User: The target is a glyoxalase/fosfomycin resistance/dioxygenase domain-containing protein. What is the site like where this 63-residue minibinder sits?

Target sequence: MFRISAIPFNKLMYLYMGTSNFDTDFHYYKFVLGGKLHWAFDRFGAKVAAFEIGEGPLLLIADHLTPPTCMPIYEVSDLDGKTRELRNRGWKEEKGPIEIPNGPCYIFKDSSGNCFGIFENIRPAVAEESYKDEKNKYRFQD

Starting binder: MTPEEALRAAIERFRVHEDISGDPGVAQGLFMWAQALPDPEVRERLERAVEEAWEEVQRRRRR

The two are predicted to dock like this:
């Protein structure tokens, strides 16, 4: 009889952080740390940029989030099934479903108030593909 | 449900639910979803729908 390992989520995909000065922090992650810019957009009243600064999740900075904040966002398979299973075990979403670029997402808090996201990656690499499109007028260029 | 129908439903939730309708990150996500649609005419139509929903929400919040 095989035991199934119940690691709850698939992969930490993003660390979603607030910034109070987007241009300053953009310069910091890109030029001081030498991070690789994956995408950046300026639309709908907010600037958001995604950086690769090491192995692991992308680090996102967003000026619509009040710093300091850092929200881990995990990928799951079958989000509807996962949330149903988690609710049966006492989990409760704080918010959702909402859309992030890659798919539907729920936000939850632990008992200490730390925020997390879980999402299903149904549109992989959509932001990177949108950023490569030079005709996209919402691309942020420093 | 078709991808276009799914996106229209998500835009409608954004328009009507107060807990998400002011969230720029949700609006940006919906817009990128539209950009990923394969048919250029559908893509443009849904991109416009996201922009219109955002503007409607901003008008309501300014009052």
């Amino acid at each position: 009889m095989f035991r199934i390992s119940a690691i709850p989520f698939n992969k930490l995909m993003y660390l979603y952080m607030g910034t109070s000065n987007f241009d300053t922090d953009f310069h910091y992650y890109k030029f001081v740390l030498g991070g690789k810019l994956h995408w950046a957009f300026d639309r709908f009243g907010a600037k958001v940029a995604a950086f690769e600064i090491g192995e692991g999740p992308l680090l996102l900075i967003a000026d619509h989030l009040t710093p300091p904040t850092c929200m881990p966002i995990y990928e799951v398979s079958d989000l509807d099934g996962k949330t149903r299973e988690l609710r049966n075990r006492g989990w409760k979403e704080e918010k959702g479903p909402i859309e992030i670029p890659n798919g539907p997402c729920y936000i939850f808090k632990d008992s200490s108030g730390n925020c997390f996201g879980i999402f299903e990656n149904i549109r992989p690499a959509v932001a990177e593909e949108s950023y490569k499109d030079e005709k996209n007028k919402y691309r942020f260029q420093d | 449900m078709t991808p276009e129908e799914a996106l229209r439903a998500a835009i409608e939730r954004f328009r009507v639910h107060e807990d998400i309708s002011g969230d720029p990150g949700v609006a940006q996500g919906l817009f990128m979803w539209a950009q990923a649609l394969p048919d250029p005419e559908v893509r443009e139509r849904l991109e416009r729908a996201v922009e219109e929903a955002w503007e409607e929400v901003q008008r309501r919040r300014r009052r």

Advisor: The site combines nonpolar target residues, including F41, F44, I98 and P101, with charged ones such as R43, K95, E99 and R123. The binder meets it with helix 2, the preceding loop and part of helix 3. All structures and binding effects here are computed predictions, not experimental findings. Each round is compared with the template, meaning the best design so far.

User: The first round is D19Q. Binder D19 lies in the loop and only grazes target K95. What happens?

Advisor: The mutation is predicted to be neutral, so the starting design remains the template. Q19 is just as marginal a neighbour of K95, which suggests that the negative charge contributes little here.

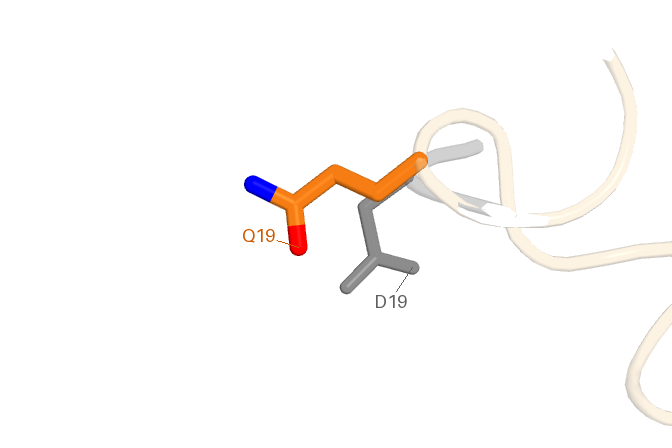
D19Q, with the old side chain gray and the new one orange; target residues, blue in close-ups, are too distant to appear here. In every panel, a dashed line is a polar contact in that particular model; only those that persist from model to model count as bonds in the text.

User: Binder D23, also in the loop, forms a salt bridge with target K95. How does D23T fare?

Advisor: It ranks about level with the template and is not kept. T23 has no lasting contact with the target. The salt bridge seems dispensable, perhaps because water competes well for charges at the edge of an interface.

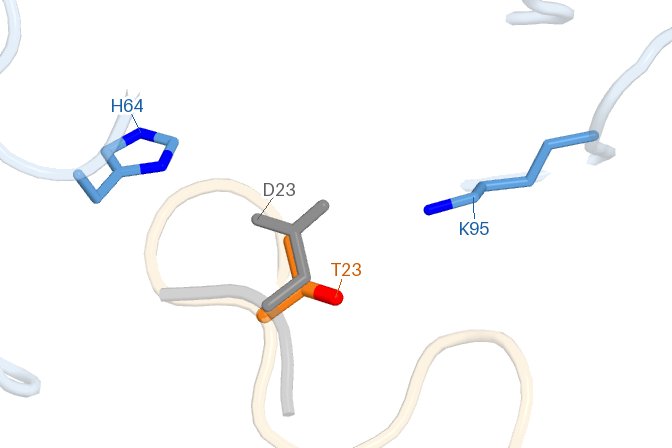
D23T with target H64 and K95.

User: In helix 3, binder E51 pairs with target R43, rests against F44 and hydrogen-bonds to Y138. What about E51Y?

Advisor: The modelled interaction is essentially unchanged, and the template stays. Y51 only brushes R43 and F44. Elsewhere, binder R13 gains a salt bridge to target E99, while binder D23 loses its bridge to K95. Gains may offset losses, or the glutamate's contacts may matter little.

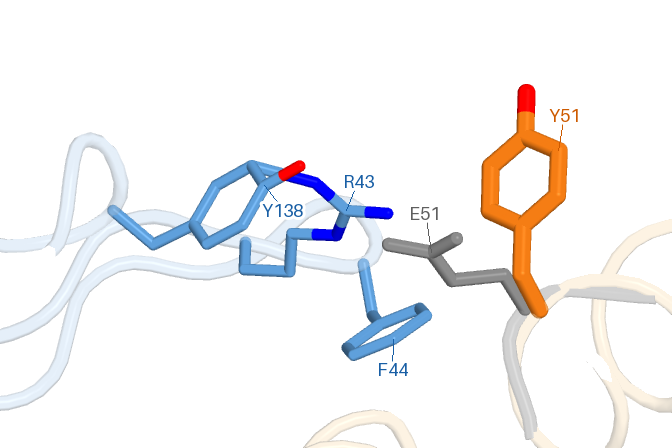
E51Y with target R43, F44 and Y138.

User: Binder W33, in helix 2, lies against target E99 and R123. What does W33L do?

Advisor: It is predicted to weaken binding, so W33 stays. Leucine touches the same residues, so the contacts alone don't explain the loss. Possibly a flat ring suits the arginine's planar guanidinium group better than a branched aliphatic chain does.

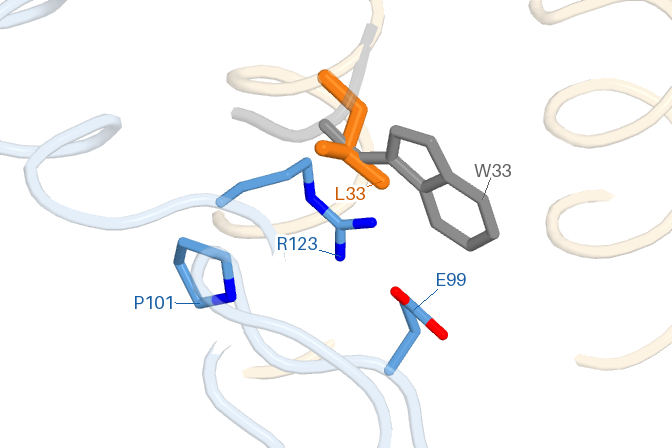
W33L with target E99, P101 and R123.

User: Back in the loop, binder I20 touches target K95 and I98. How does I20F compare?

Advisor: The ranking hardly moves, and the template is retained. F20 keeps the I98 contact and trades K95 for target P97. The larger hydrophobic group apparently fits without adding anything useful.

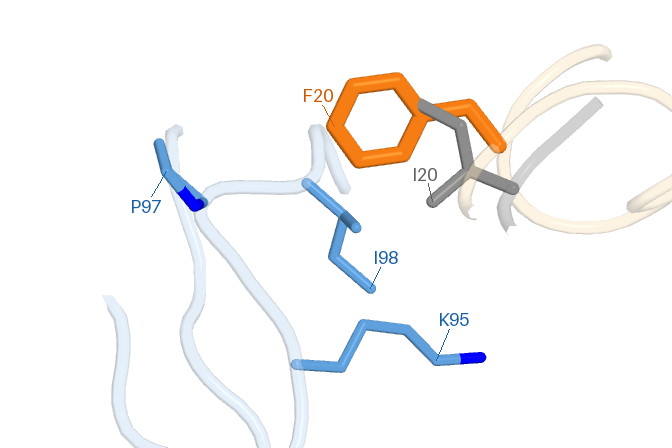
I20F with target K95, P97 and I98.

User: And I20D, which puts a charge where that isoleucine meets target K95 and I98?

Advisor: This is predicted to be neutral too, and is not adopted. D20 only skims target P97 and I98, while binder W54 picks up target G45. Since giving up the hydrophobic packing costs so little, position 20 is probably not an anchor.

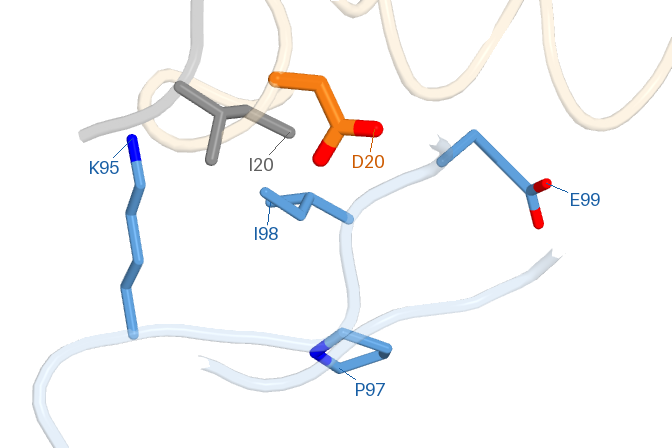
I20D with target K95, P97, I98 and E99.

User: What if I20Y replaces the same isoleucine beside target K95 and I98?

Advisor: The modelled interface neither improves nor deteriorates, so I20 remains. Tyrosine lies against target P97 and I98 and hydrogen-bonds to the P97 backbone. With aliphatic, aromatic and acidic residues ranking alike, this position looks permissive.

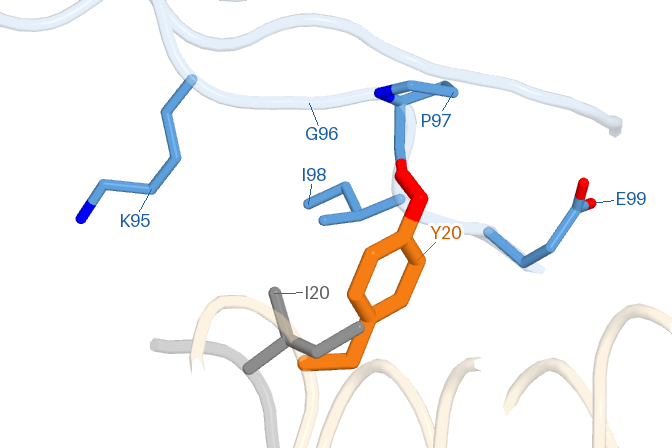
I20Y with target residues K95 through E99.

User: D19W puts a large ring in place of the binder aspartate that grazes target K95. What is the prediction?

Advisor: It ranks alongside the template, which stays. W19 settles against target K95, G96 and I98. More contact need not mean stronger predicted binding, perhaps because holding a loop and a bulky side chain in place has its own cost.

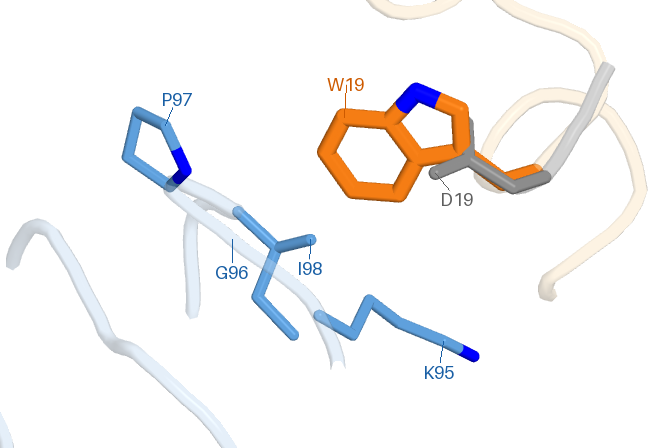
D19W with target K95, G96, P97 and I98.

User: Binder G29, in helix 2, makes only faint contact with target E99, I100 and P101. How does the round with G29L go?

Advisor: The mutation is predicted to be strongly deleterious and is dropped. The binder can no longer be placed on the target with confidence, so there are no new contacts to interpret. Leucine may be too bulky where the helix passes close to the target.

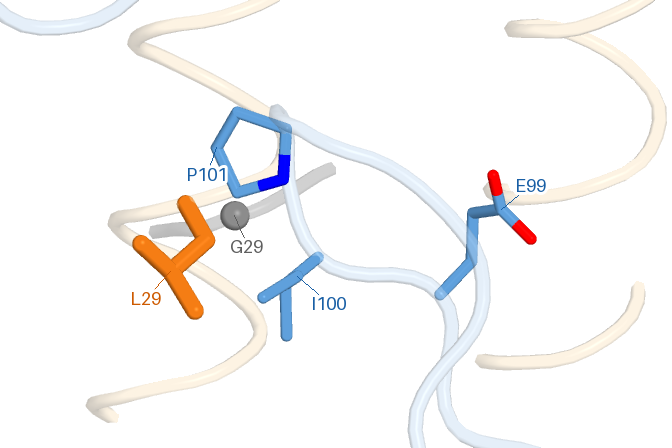
G29L with target E99, I100 and P101.

User: What about G29W, at that same glycine facing target E99, I100 and P101?

Advisor: The modelled interaction gets weaker, and the template is unchanged. W29 reaches target Y16, I100 and P101. Binder L30 loses target E99, while binder A10, Q28 and M32 gain target E99, R43 and W39, respectively. This suggests that the binder shifts to accommodate the ring. It is unclear why tryptophan does less harm than the smaller leucine.

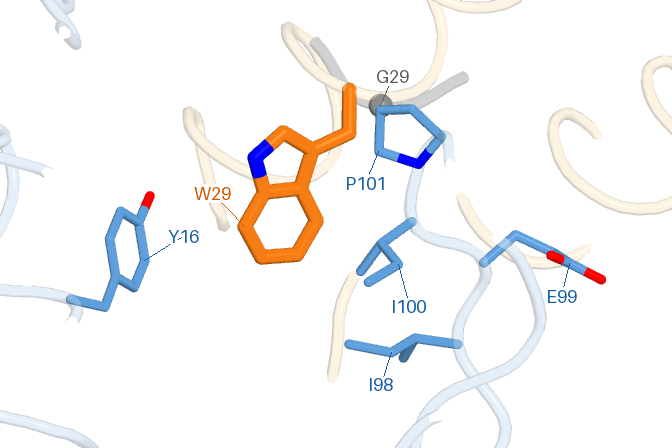
G29W with target Y16 and I98 through P101.

User: E51W replaces the binder glutamate that contacts target R43, F44 and Y138. Does that matter?

Advisor: Predicted binding stays about the same, so it is not carried forward. W51 gives up the salt bridge but lies against F44 and Y138, still hydrogen-bonding to the latter. Binder Q28 and F31 now touch R43, so new packing may make up for the lost charge pair.

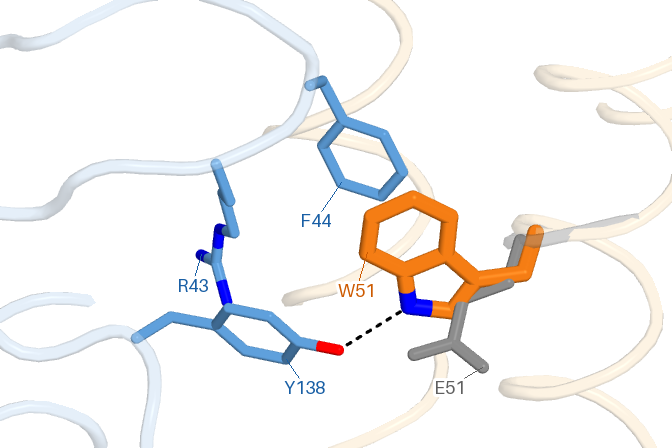
E51W with target R43, F44 and Y138.

User: How about W33H, at the binder tryptophan resting on target E99 and R123?

Advisor: It is predicted to be neutral, and the template keeps W33. Histidine sits against R123 and hydrogen-bonds to it, and a backbone hydrogen bond appears between binder D19 and target K95. Given the leucine result, a flat ring capable of hydrogen bonding may matter more here than size.

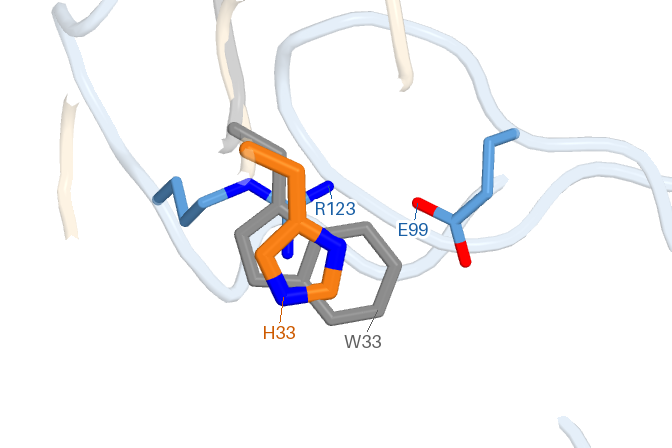
W33H with target E99 and R123.

User: Binder A27, in helix 2, touches target F44. What comes of A27V?

Advisor: The modelled interface holds steady, leaving the template as it is. V27 also touches F44, but binder V50 loses its contact with that ring. The extra bulk may simply redistribute the packing around F44.

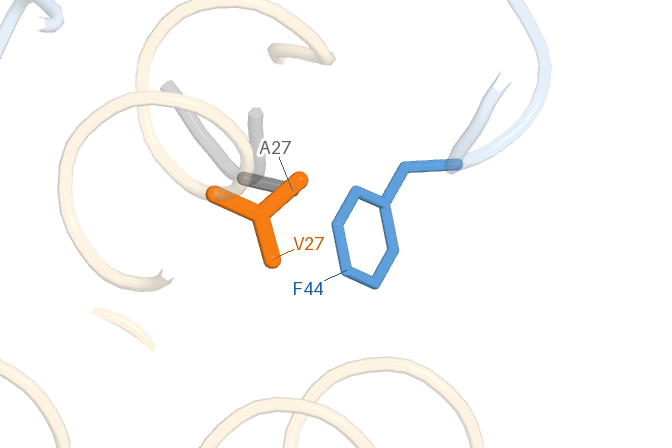
A27V with target F44.

User: E51R reverses the charge of the binder residue that pairs with target R43 and contacts F44 and Y138. What follows?

Advisor: It ranks about the same and is not kept. R51 lies against R43, bringing like charges together. Arginines can stack, and water may screen the repulsion. As tyrosine and tryptophan are also tolerated, the salt bridge from position 51 appears optional.

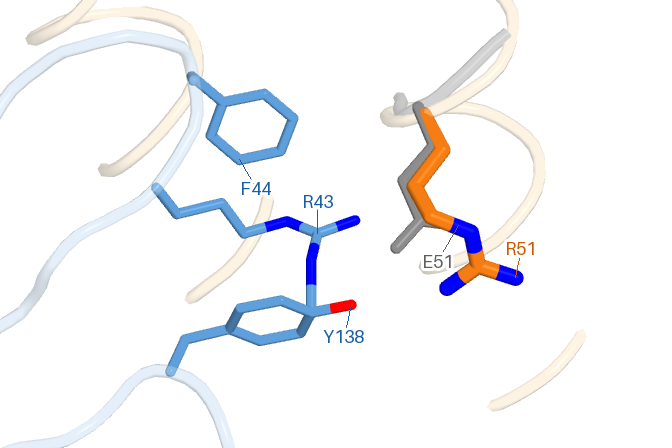
E51R with target R43, F44 and Y138.

User: G29A adds a methyl group to the binder glycine that scarcely reaches target E99, I100 and P101. How does it do?

Advisor: It is predicted to strengthen binding, and this design becomes the template. A29 nestles against E99, I100 and P101. A methyl probably fills a shallow space that cannot comfortably hold leucine or tryptophan. Alanine also favors a helix more than glycine does, which may help.

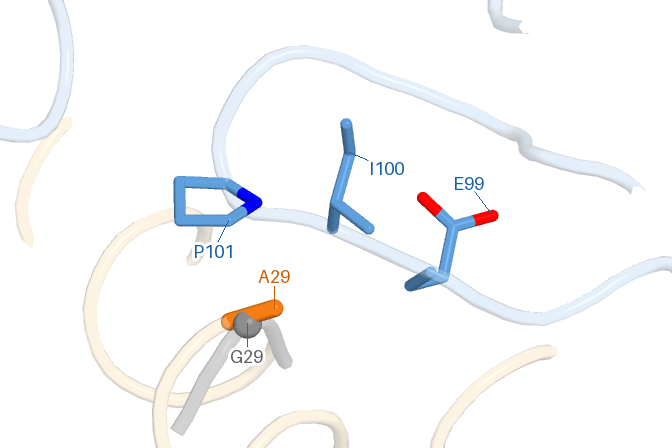
G29A with target E99, I100 and P101.

User: On the template carrying G29A, binder F31 in helix 2 lies against target F44 and Y138. What does F31E do?

Advisor: The modelled interface improves, and F31E joins the template. E31 forms a salt bridge with target R43 and rests against both R43 and F44. Binder R13, P24 and Q28 gain contact with target P97, F44 and R43, respectively, while binder E51 loses F44. The carboxylate likely complements the arginine while the side chain's carbons preserve some packing, though the surrounding shifts may also contribute.

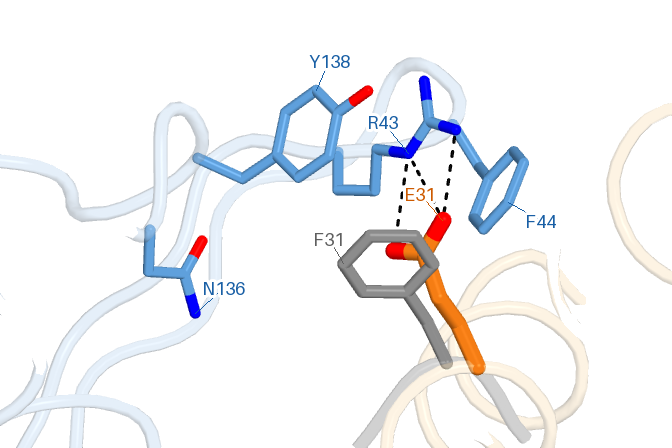
F31E with target R43, F44, N136 and Y138.

User: Which design is best overall?

Advisor: G29A+F31E ranks far higher than the starting design, and its interface is predicted with confidence.

Final binder: MTPEEALRAAIERFRVHEDISGDPGVAQALEMWAQALPDPEVRERLERAVEEAWEEVQRRRRR

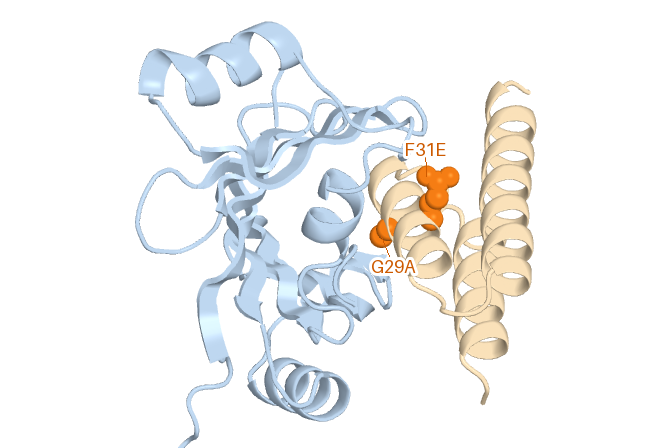
The final complex, with the target pale blue, the binder pale orange and the side chains of G29A+F31E as orange spheres.

User: So what does this target want from a binder?

Advisor: The predictions favor a close-fitting helix 2, with alanine at binder position 29 against target E99, I100 and P101, and glutamate at 31 paired with target R43. At 33 they favor tryptophan or histidine beside target R123.

In the final model, binder P24, A27, V50 and W54 surround target F44, and binder Q28 hydrogen-bonds to the target backbone at R43 and A46. Binder M32 meets target F41, P101 and A127, while binder V26 and L30 cover target I98 and E99. Of these binder positions only 27 is varied, with valine tolerated, so the case for nonpolar packing around a polar Q28 rests on the modelled structure.

Binder positions 19, 20, 23 and 51 accept every substitution tried without a predicted gain, even where contacts are added. The changes to avoid, according to the predictions, are bulky side chains at 29 and leucine in place of the ring at 33.